# Side-chain changes in a minibinder against a DUF1893 protein

A phenylalanine on a helix near the target's C-terminus offers a broad hydrophobic surface, flanked by charged side chains and loops. The target is a DUF1893 domain-containing protein from Oscillospiraceae, and the binder is an 83-residue miniprotein.

Target sequence: MTDAQLHELLKDNGYTLAVLKGDQVVFHSQERGLKPLYQLYRQQPELLRDSVIADKVTGKAAAVLAVLGGAKEVYSDLISEHAFQVLESGGVKTRYGGKAPYIINRTKTGMCPMETLVMDAASPEEGAARLIEFFEGLKEKQNGTEKNERH

Starting binder sequence: QELEEEIERFRRSVSGRVIFLLDKDEDGNKIAIVFGFDSNGKIRRLVIPYSLSEDFQRLLKEKDPKIQIYWFDFEKDLDFEEQ

A model of the two together, with the target as the first chain:
Amino acid sequence: MTDAQLHELLKDNGYTLAVLKGDQVVFHSQERGLKPLYQLYRQQPELLRDSVIADKVTGKAAAVLAVLGGAKEVYSDLISEHAFQVLESGGVKTRYGGKAPYIINRTKTGMCPMETLVMDAASPEEGAARLIEFFEGLKEKQNGTEKNERH
Amino acid sequence: QELEEEIERFRRSVSGRVIFLLDKDEDGNKIAIVFGFDSNGKIRRLVIPYSLSEDFQRLLKEKDPKIQIYWFDFEKDLDFEEQ
């Protein structure tokens, strides 16, 4: 599919994310944020292998998951410079409508939370480990630190 | 009292950047989920009552004036907008 076809796929269906194999959509989401891609990576990683990912907004965190998931191509309506570098360094073909220095938060006051988590990660593997700890940490809301078995 | 010990252990273990994520626990009480990074770059996590969050930020700045502190609200800030 062309860039224009992938853009129209997202727009016409209200998708923020679509994952394709052989021009067939095998996963989609209308949910904003990284969570749908993160859950796909954790729960059905085989769907990412050799896939084309169409993403409305691609930050470094999404790029990390695309590389480690084995995606072959990412199309983005908007991509961050850091995400672009991760995809290119990971051998993922990258296409986009626009590119920005970084992805800003919803209030437009600064960098988005996912970018702040992974900005200085030394590798995609380190970035993914931080994302895993972050999302798993959101499930545990009792006062204190993580239990000993996780240290 | 155990929380105070965990707060101090967390404070000593992290540097550089700390993220305060404002949220609510399962009972609806306001909390801050605090993420920091240790000397190996590994993320560390601490959950505290919201009422302690400003005092903890002040302590972090006192002990490390160059520390970068970010504040996010779970419901308002976990998504991002198109430019």
């Amino acid at each position: 599919m062309t860039d224009a076809q992938l853009h129209e796929l997202l727009k016409d269906n209200g998708y923020t994310l679509a994952v394709l194999k052989g021009d067939q959509v095998v996963f989609h989401s209308q949910e904003r944020g990284l969570k749908p891609l993160y859950q796909l990576y954790r729960q059905q990683p085989e769907l990412l292998r050799d896939s084309v990912i169409a993403d409305k907004v691609t930050g470094k965190a999404a790029a990390v998951l695309a590389v480690l998931g084995g995606a072959k191509e990412v199309y983005s309506d908007l991509i961050s410079e850091h995400a672009f570098q991760v995809l290119e360094s990971g051998g993922v073909k990258t296409r986009y409508g626009g590119k920005a220095p970084y992805i800003i938060n919803r209030t437009k006051t600064g960098m988005c939370p996912m970018e702040t988590l992974v900005m200085d990660a030394a590798s995609p593997e380190e970035g993914a480990a931080r994302l895993i700890e972050f999302f798993e940490g959101l499930k545990e809301k009792q006062n204190g630190t993580e239990k000993n078995e996780r240290h | 009292q155990e929380l105070e010990e965990e707060i101090e252990r967390f404070r000593r273990s992290v540097s550089g950047r700390v993220i305060f994520l404002l949220d609510k626990d399962e009972d609806g009480n306001k909390i801050a989920i605090v993420f920091g990074f240790d000397s190996n770059g590994k993320i560390r996590r601490l959950v505290i009552p919201y009422s302690l969050s400003e005092d903890f930020q002040r302590l972090l700045k006192e002990k490390d004036p160059k520390i970068q502190i970010y504040w996010f609200d779970f419901e308002k800030d976990l998504d991002f907008e198109e430019q």

Every structure here, and every verdict on whether binding grows, shrinks or holds, comes from computation rather than measurement. Each design changes the binder and is compared with the reference, the best design so far.

## Design 1

With p.Val47Thr + p.Phe80Arg + p.Glu82Val, predicted affinity falls. In the reference, binder Val47 lies along target Lys141 to Asn143, Phe80 against target Ile103 and Cys112, and Glu82 against target Lys56. The model cannot place the variant reliably, so polar replacement of the hydrophobic side chains is only a possible cause. The starting binder remains the reference.

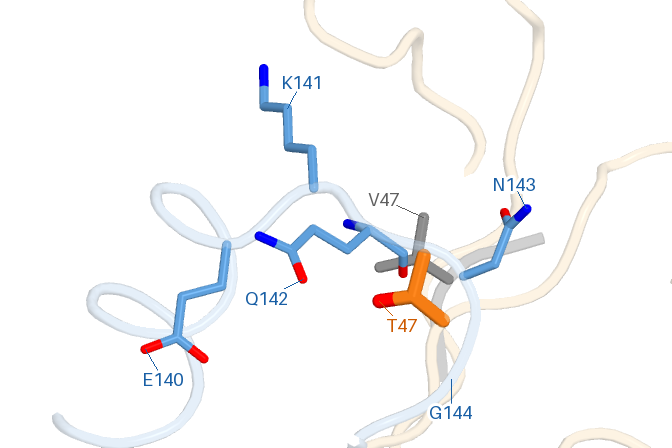
The p.Val47Thr change beside target Lys141 to Gly144, with the old side chain gray, the new one orange and target residues blue. Here and below, any dashes link polar atoms that lie close in one sampled model; the description keeps to bonds found in a majority of the models.

## Design 2

The change p.Phe80Met leaves predicted binding about level. The side chain trades target Ile103 and Cys112 for Val57 and Thr58, suggesting that a flexible hydrophobic residue in this loop can find comparable packing elsewhere. It is not retained.

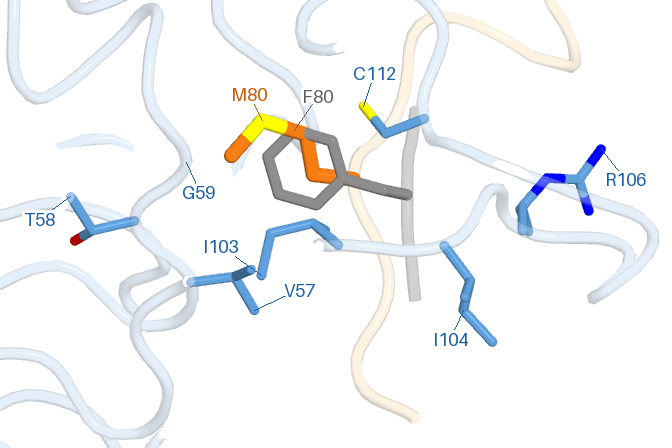
The p.Phe80Met change among target Val57, Thr58, Ile103 and Cys112.

## Design 3

The pair p.Ile48Thr + p.Glu82Leu roughly ties with the reference in the prediction. Binder residue 48 only grazes target Asn143 in either form. Leu82 gives up the contact with target Lys56, but also removes a negative charge near target Asp77, so the effects may cancel. Neither change is kept.

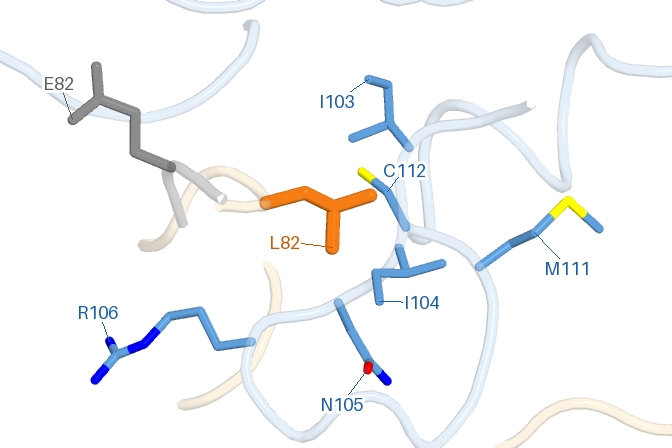
The p.Glu82Leu change near target Ile103 to Arg106, with the old binder superimposed on the new pose.

## Design 4

Combining p.Arg17Leu + p.Asp77Glu + p.Glu81Leu is predicted to diminish binding severely. Binder Arg17 originally hydrogen-bonds to the backbone of target Thr116 and forms a salt bridge with Asp120, and leucine's side chain can do neither. Binder Asp77 only brushes the target, while Glu81 rests on target Arg106. No dependable complex emerges to apportion the loss, and the set is dropped.

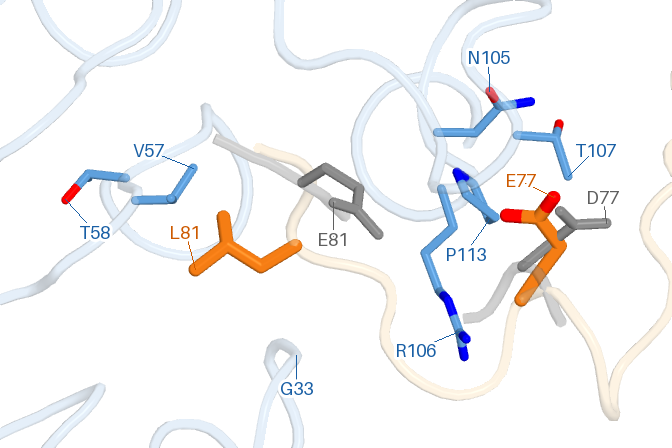
The p.Glu81Leu and p.Asp77Glu changes near target Asn105 to Thr107, with the variant overlaid on the earlier pose.

## Design 5

On its own, p.Asp77Glu is expected to help. Aspartate scarcely reaches target Asn105, Thr107 and Pro113, whereas glutamate hydrogen-bonds to Asn105, Thr107 and the backbone of Arg106. The extra methylene probably brings the carboxylate within range of this polar loop. Design 4's loss therefore more likely lies with its leucines. This design becomes the reference.

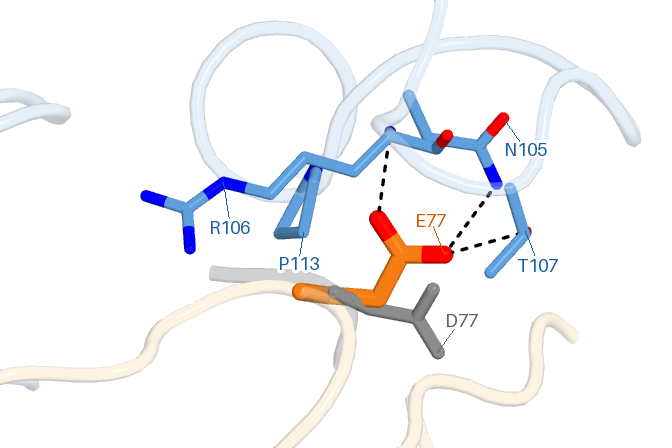
The p.Asp77Glu change beside target Asn105, Arg106, Thr107 and Pro113.

## Design 6

A binder carrying p.Ile31Val + p.Lys76Tyr + p.Leu78Phe is much less likely to bind, by the model. In the reference, binder Ile31 meets target Lys141, Lys76 meets Thr107, and Leu78 sits between Pro113 and Phe134. Shortening the first or adding rings at the others could upset the fit, but the variant's placement is too uncertain to say. Design 5 stays the reference.

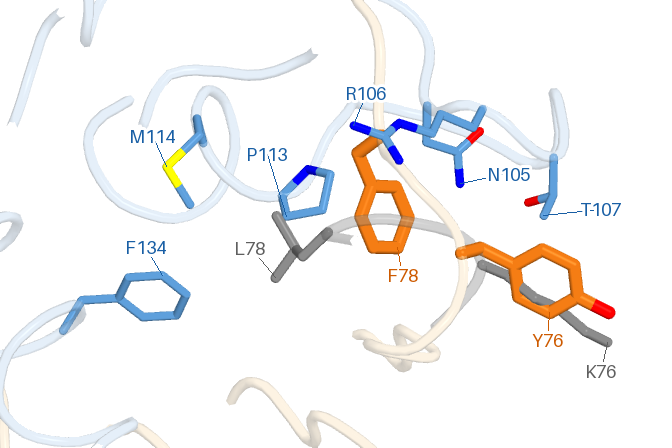
The p.Leu78Phe and p.Lys76Tyr changes near target Thr107, Pro113 and Phe134, with the variant overlaid on the earlier pose.

## Design 7

With p.Phe37Val + p.Phe72Tyr, predicted affinity rises. Binder Tyr72 preserves the ring's packing on target Cys112, Pro113 and Thr116 and adds hydrogen bonds to Thr116 and the Met111 backbone. The smaller Val37 still touches target Arg130 but releases Leu117, which binder Ile43 now contacts. The new hydroxyl is a plausible source of the gain, though neither change is isolated. Both enter the reference.

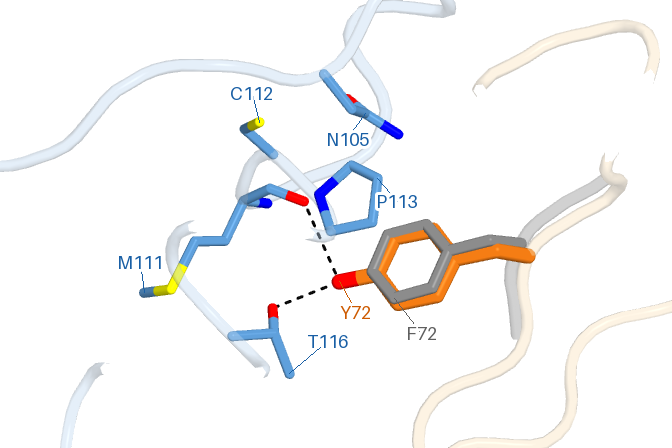
The p.Phe72Tyr change against target Met111, Cys112, Pro113 and Thr116.

## Design 8

The change p.Val47Asn is expected to hurt. Asparagine keeps the main-chain hydrogen bond to target Gly144 and adds one to the Gln142 backbone, but loses valine's packing on Lys141. Binder Arg45 also loses its bond to the backbone of target Glu140. The new polar contact apparently does not repay these losses, so Val47 stays.

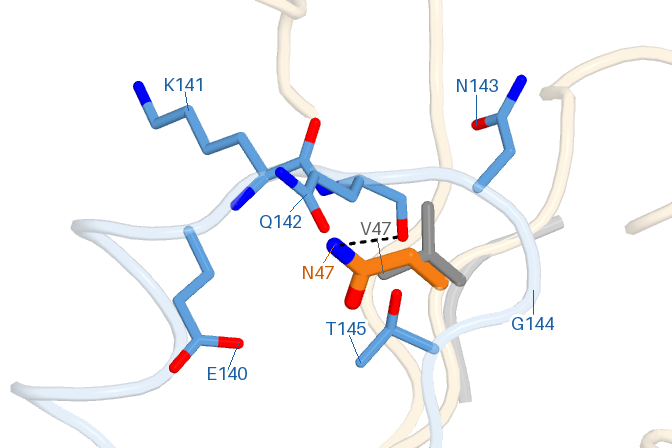
The p.Val47Asn change along target Lys141 to Gly144.

## Design 9

The pair p.Arg45Thr + p.Val47Trp comes out far behind in the prediction. Threonine is short and uncharged, and forfeits binder Arg45's salt bridge and backbone hydrogen bond with target Glu140. Trp47 touches target Lys141 but loses the main-chain bond to Gly144, and binder Ile31 parts from Lys141. This edge of the interface seems to loosen, through either change or both. The pair is discarded.

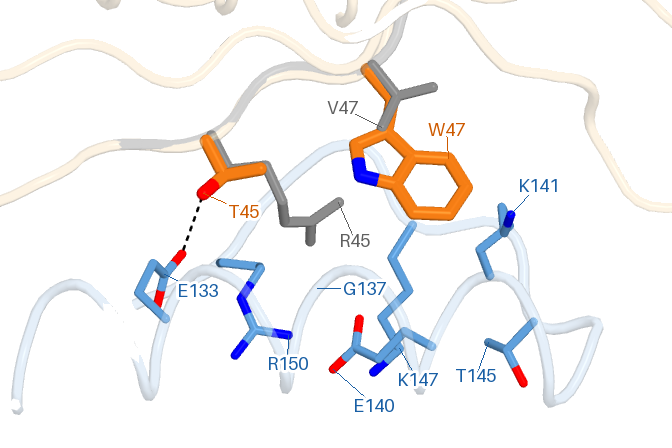
The p.Val47Trp and p.Arg45Thr changes near target Glu133, Glu140 and Lys141.

## Design 10

Introducing p.Phe80Tyr is predicted to diminish binding. In the current reference, binder Phe80 lies against target Glu31, Arg32, Gly33 and Lys35. Tyrosine shifts toward target Val57 and Ile103 without gaining a hydrogen bond, while binder Glu77 loses some contact with target Asn105 and Arg106. The hydroxyl may displace the binder's tail and disturb that neighbor. Phe80 is retained.

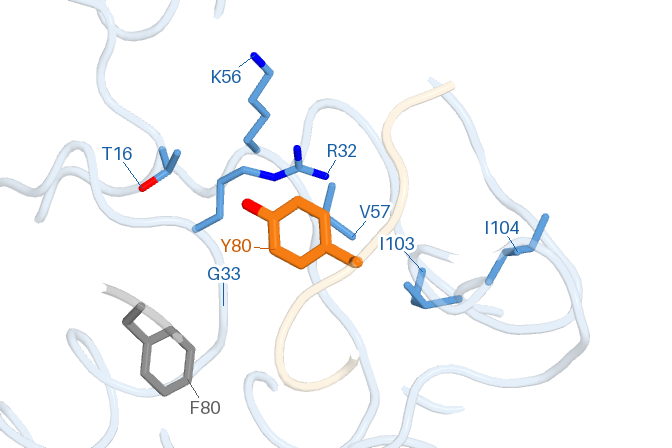
The p.Phe80Tyr change near target Arg32, Gly33, Val57 and Ile103, with the old binder superimposed on the new pose.

## Design 11

Predicted affinity falls with p.Glu77Gln. Glutamine has glutamate's length, yet holds none of its contacts with target Asn105 to Thr107, and binder Leu78 leaves target Pro113 and Phe134. Taken with Design 5, this suggests that the loop needs both reach and a carboxylate, a stronger hydrogen-bond acceptor than an amide. Glu77 stays.

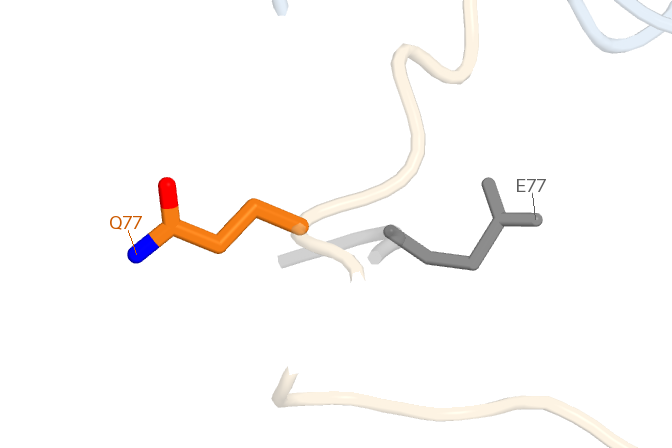
The p.Glu77Gln change, with the old binder superimposed on the new pose and no target residue close enough to draw.

## Design 12

The set p.Gln1Met + p.Asp27Lys + p.Leu78Phe is expected to make little difference. Binder positions 1 and 27 have no lasting contact with the target before or after. Phe78 keeps target Pro113 and Phe134 and adds Met114, so the ring appears to fit without a net benefit. The reference is unchanged.

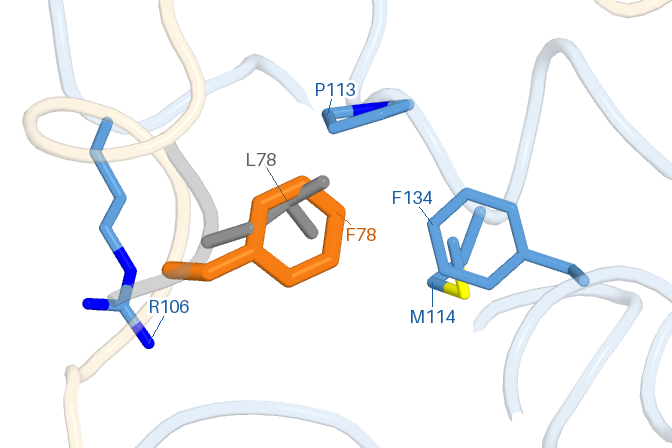
The p.Leu78Phe change among target Pro113, Met114 and Phe134.

## Design 13

With p.Ile31Thr alone, predicted affinity falls steeply. Isoleucine rests on target Lys141, whereas the shorter, polar threonine makes no stable contact. Binder Glu6 and Arg45 also lose hydrogen bonds to the target backbone nearby. A full-sized hydrophobic side chain probably braces this region, which would also fit Design 6, where valine occupies the position. Ile31 is kept.

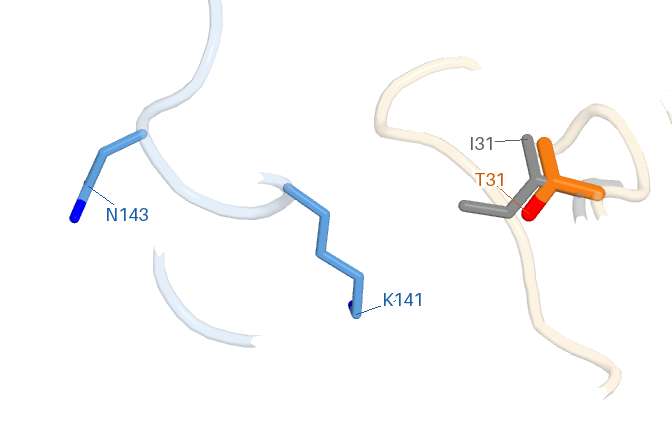
The p.Ile31Thr change near target Lys141 and Asn143.

## Design 14

The pair p.Leu78Phe + p.Glu81Phe finishes about even in the prediction. Binder Phe78 again adds target Met114, and residue 81 stays clear of the target in either form. This repeated tolerance makes Phe78 a less likely cause of Design 6's loss. Design 7 remains the reference.

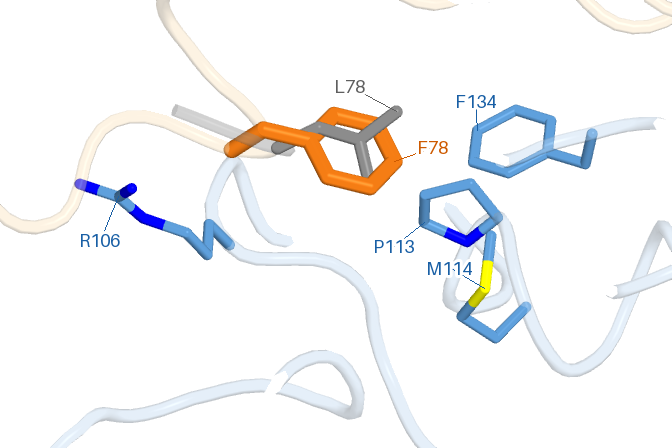
The p.Leu78Phe change beside target Arg106, Pro113, Met114 and Phe134.

## Design 15

Together, p.Leu21Tyr + p.Ile43Thr are expected to hurt considerably. In the reference, binder Leu21 contacts target Phe134, and Ile43 contacts Leu117, Arg130 and Glu133. Tyrosine may crowd this central patch and threonine may underfill it, each bringing a hydroxyl into nonpolar packing. Without a trustworthy modelled complex these remain conjectures. Neither change is adopted.

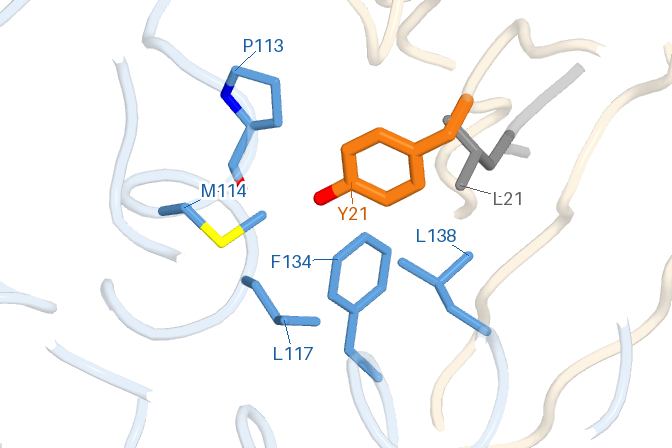
The p.Leu21Tyr change near target Leu117, Phe134 and Leu138.

## Design 16

The set p.Glu6Arg + p.Glu26Lys + p.Ile43Leu is predicted to boost binding. Binder Leu43 keeps isoleucine's contacts and also reaches target Phe134. Arg6 gives up target Gly144 and Thr145 and only skims Asn148, while the previously unengaged position 26 now meets Gly144. The binder shifts on the target, and its Val47 loses contact with target Gln142. Fuller packing on Phe134 could explain the gain, but no change is tested separately. All are carried forward.

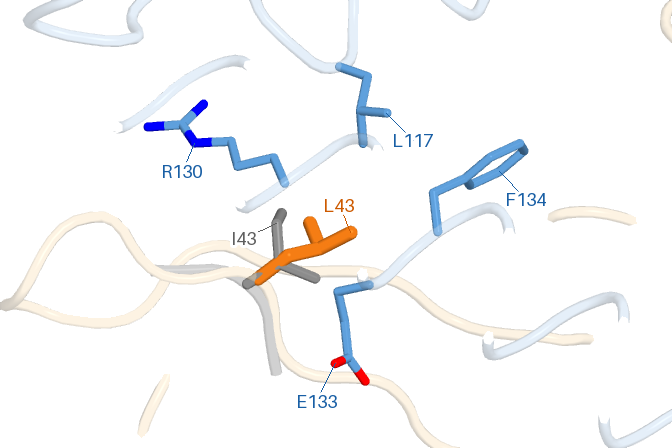
The p.Ile43Leu change among target Leu117, Arg130, Glu133 and Phe134.

## What the target favors

Design 16 is the best overall, far ahead of the starting binder in the prediction and with a confidently modelled interface. It carries p.Glu6Arg + p.Glu26Lys + p.Phe37Val + p.Ile43Leu + p.Phe72Tyr + p.Asp77Glu.

Final binder sequence: QELEERIERFRRSVSGRVIFLLDKDKDGNKIAIVFGVDSNGKLRRLVIPYSLSEDFQRLLKEKDPKIQIYWYDFEKELDFEEQ

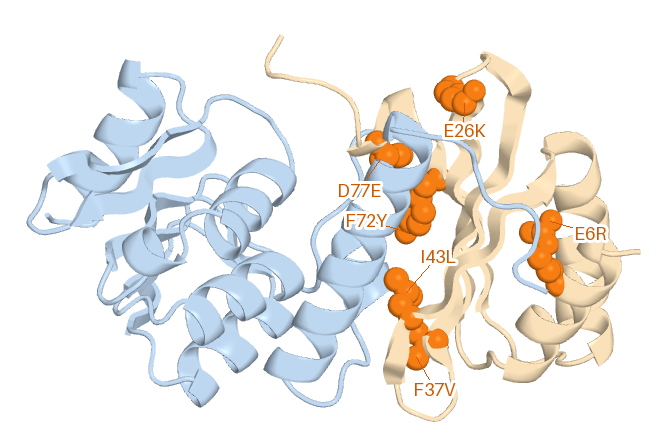
The final complex, with the target pale blue, the binder pale orange and side chains that differ from the start as orange spheres.

The predictions favor hydrophobic coverage of target Phe134, Leu117 and Pro113, supplied by binder Ile19, Leu21, Phe35, Leu43 and Leu78, with phenylalanine tolerated at 78. Around that core they favor polar groups with partners in reach: binder Glu77 at target Asn105 to Thr107 and, on evidence from combined changes, Tyr72 at Met111 and Thr116, Arg17 at Thr116, and Arg45 at Glu140. Target Lys141 is best served by isoleucine at binder position 31.

The predictions argue against shortening or neutralizing binder Glu77, placing threonine at 31 or tyrosine at 80, and replacing Val47 with asparagine, although Val47 has no firm contact in the final pose. Adding hydroxyls at binder positions 21 and 43 together is also disfavored. An extra hydrogen bond or a larger ring is not enough by itself, and appears useful only when the surrounding contacts survive.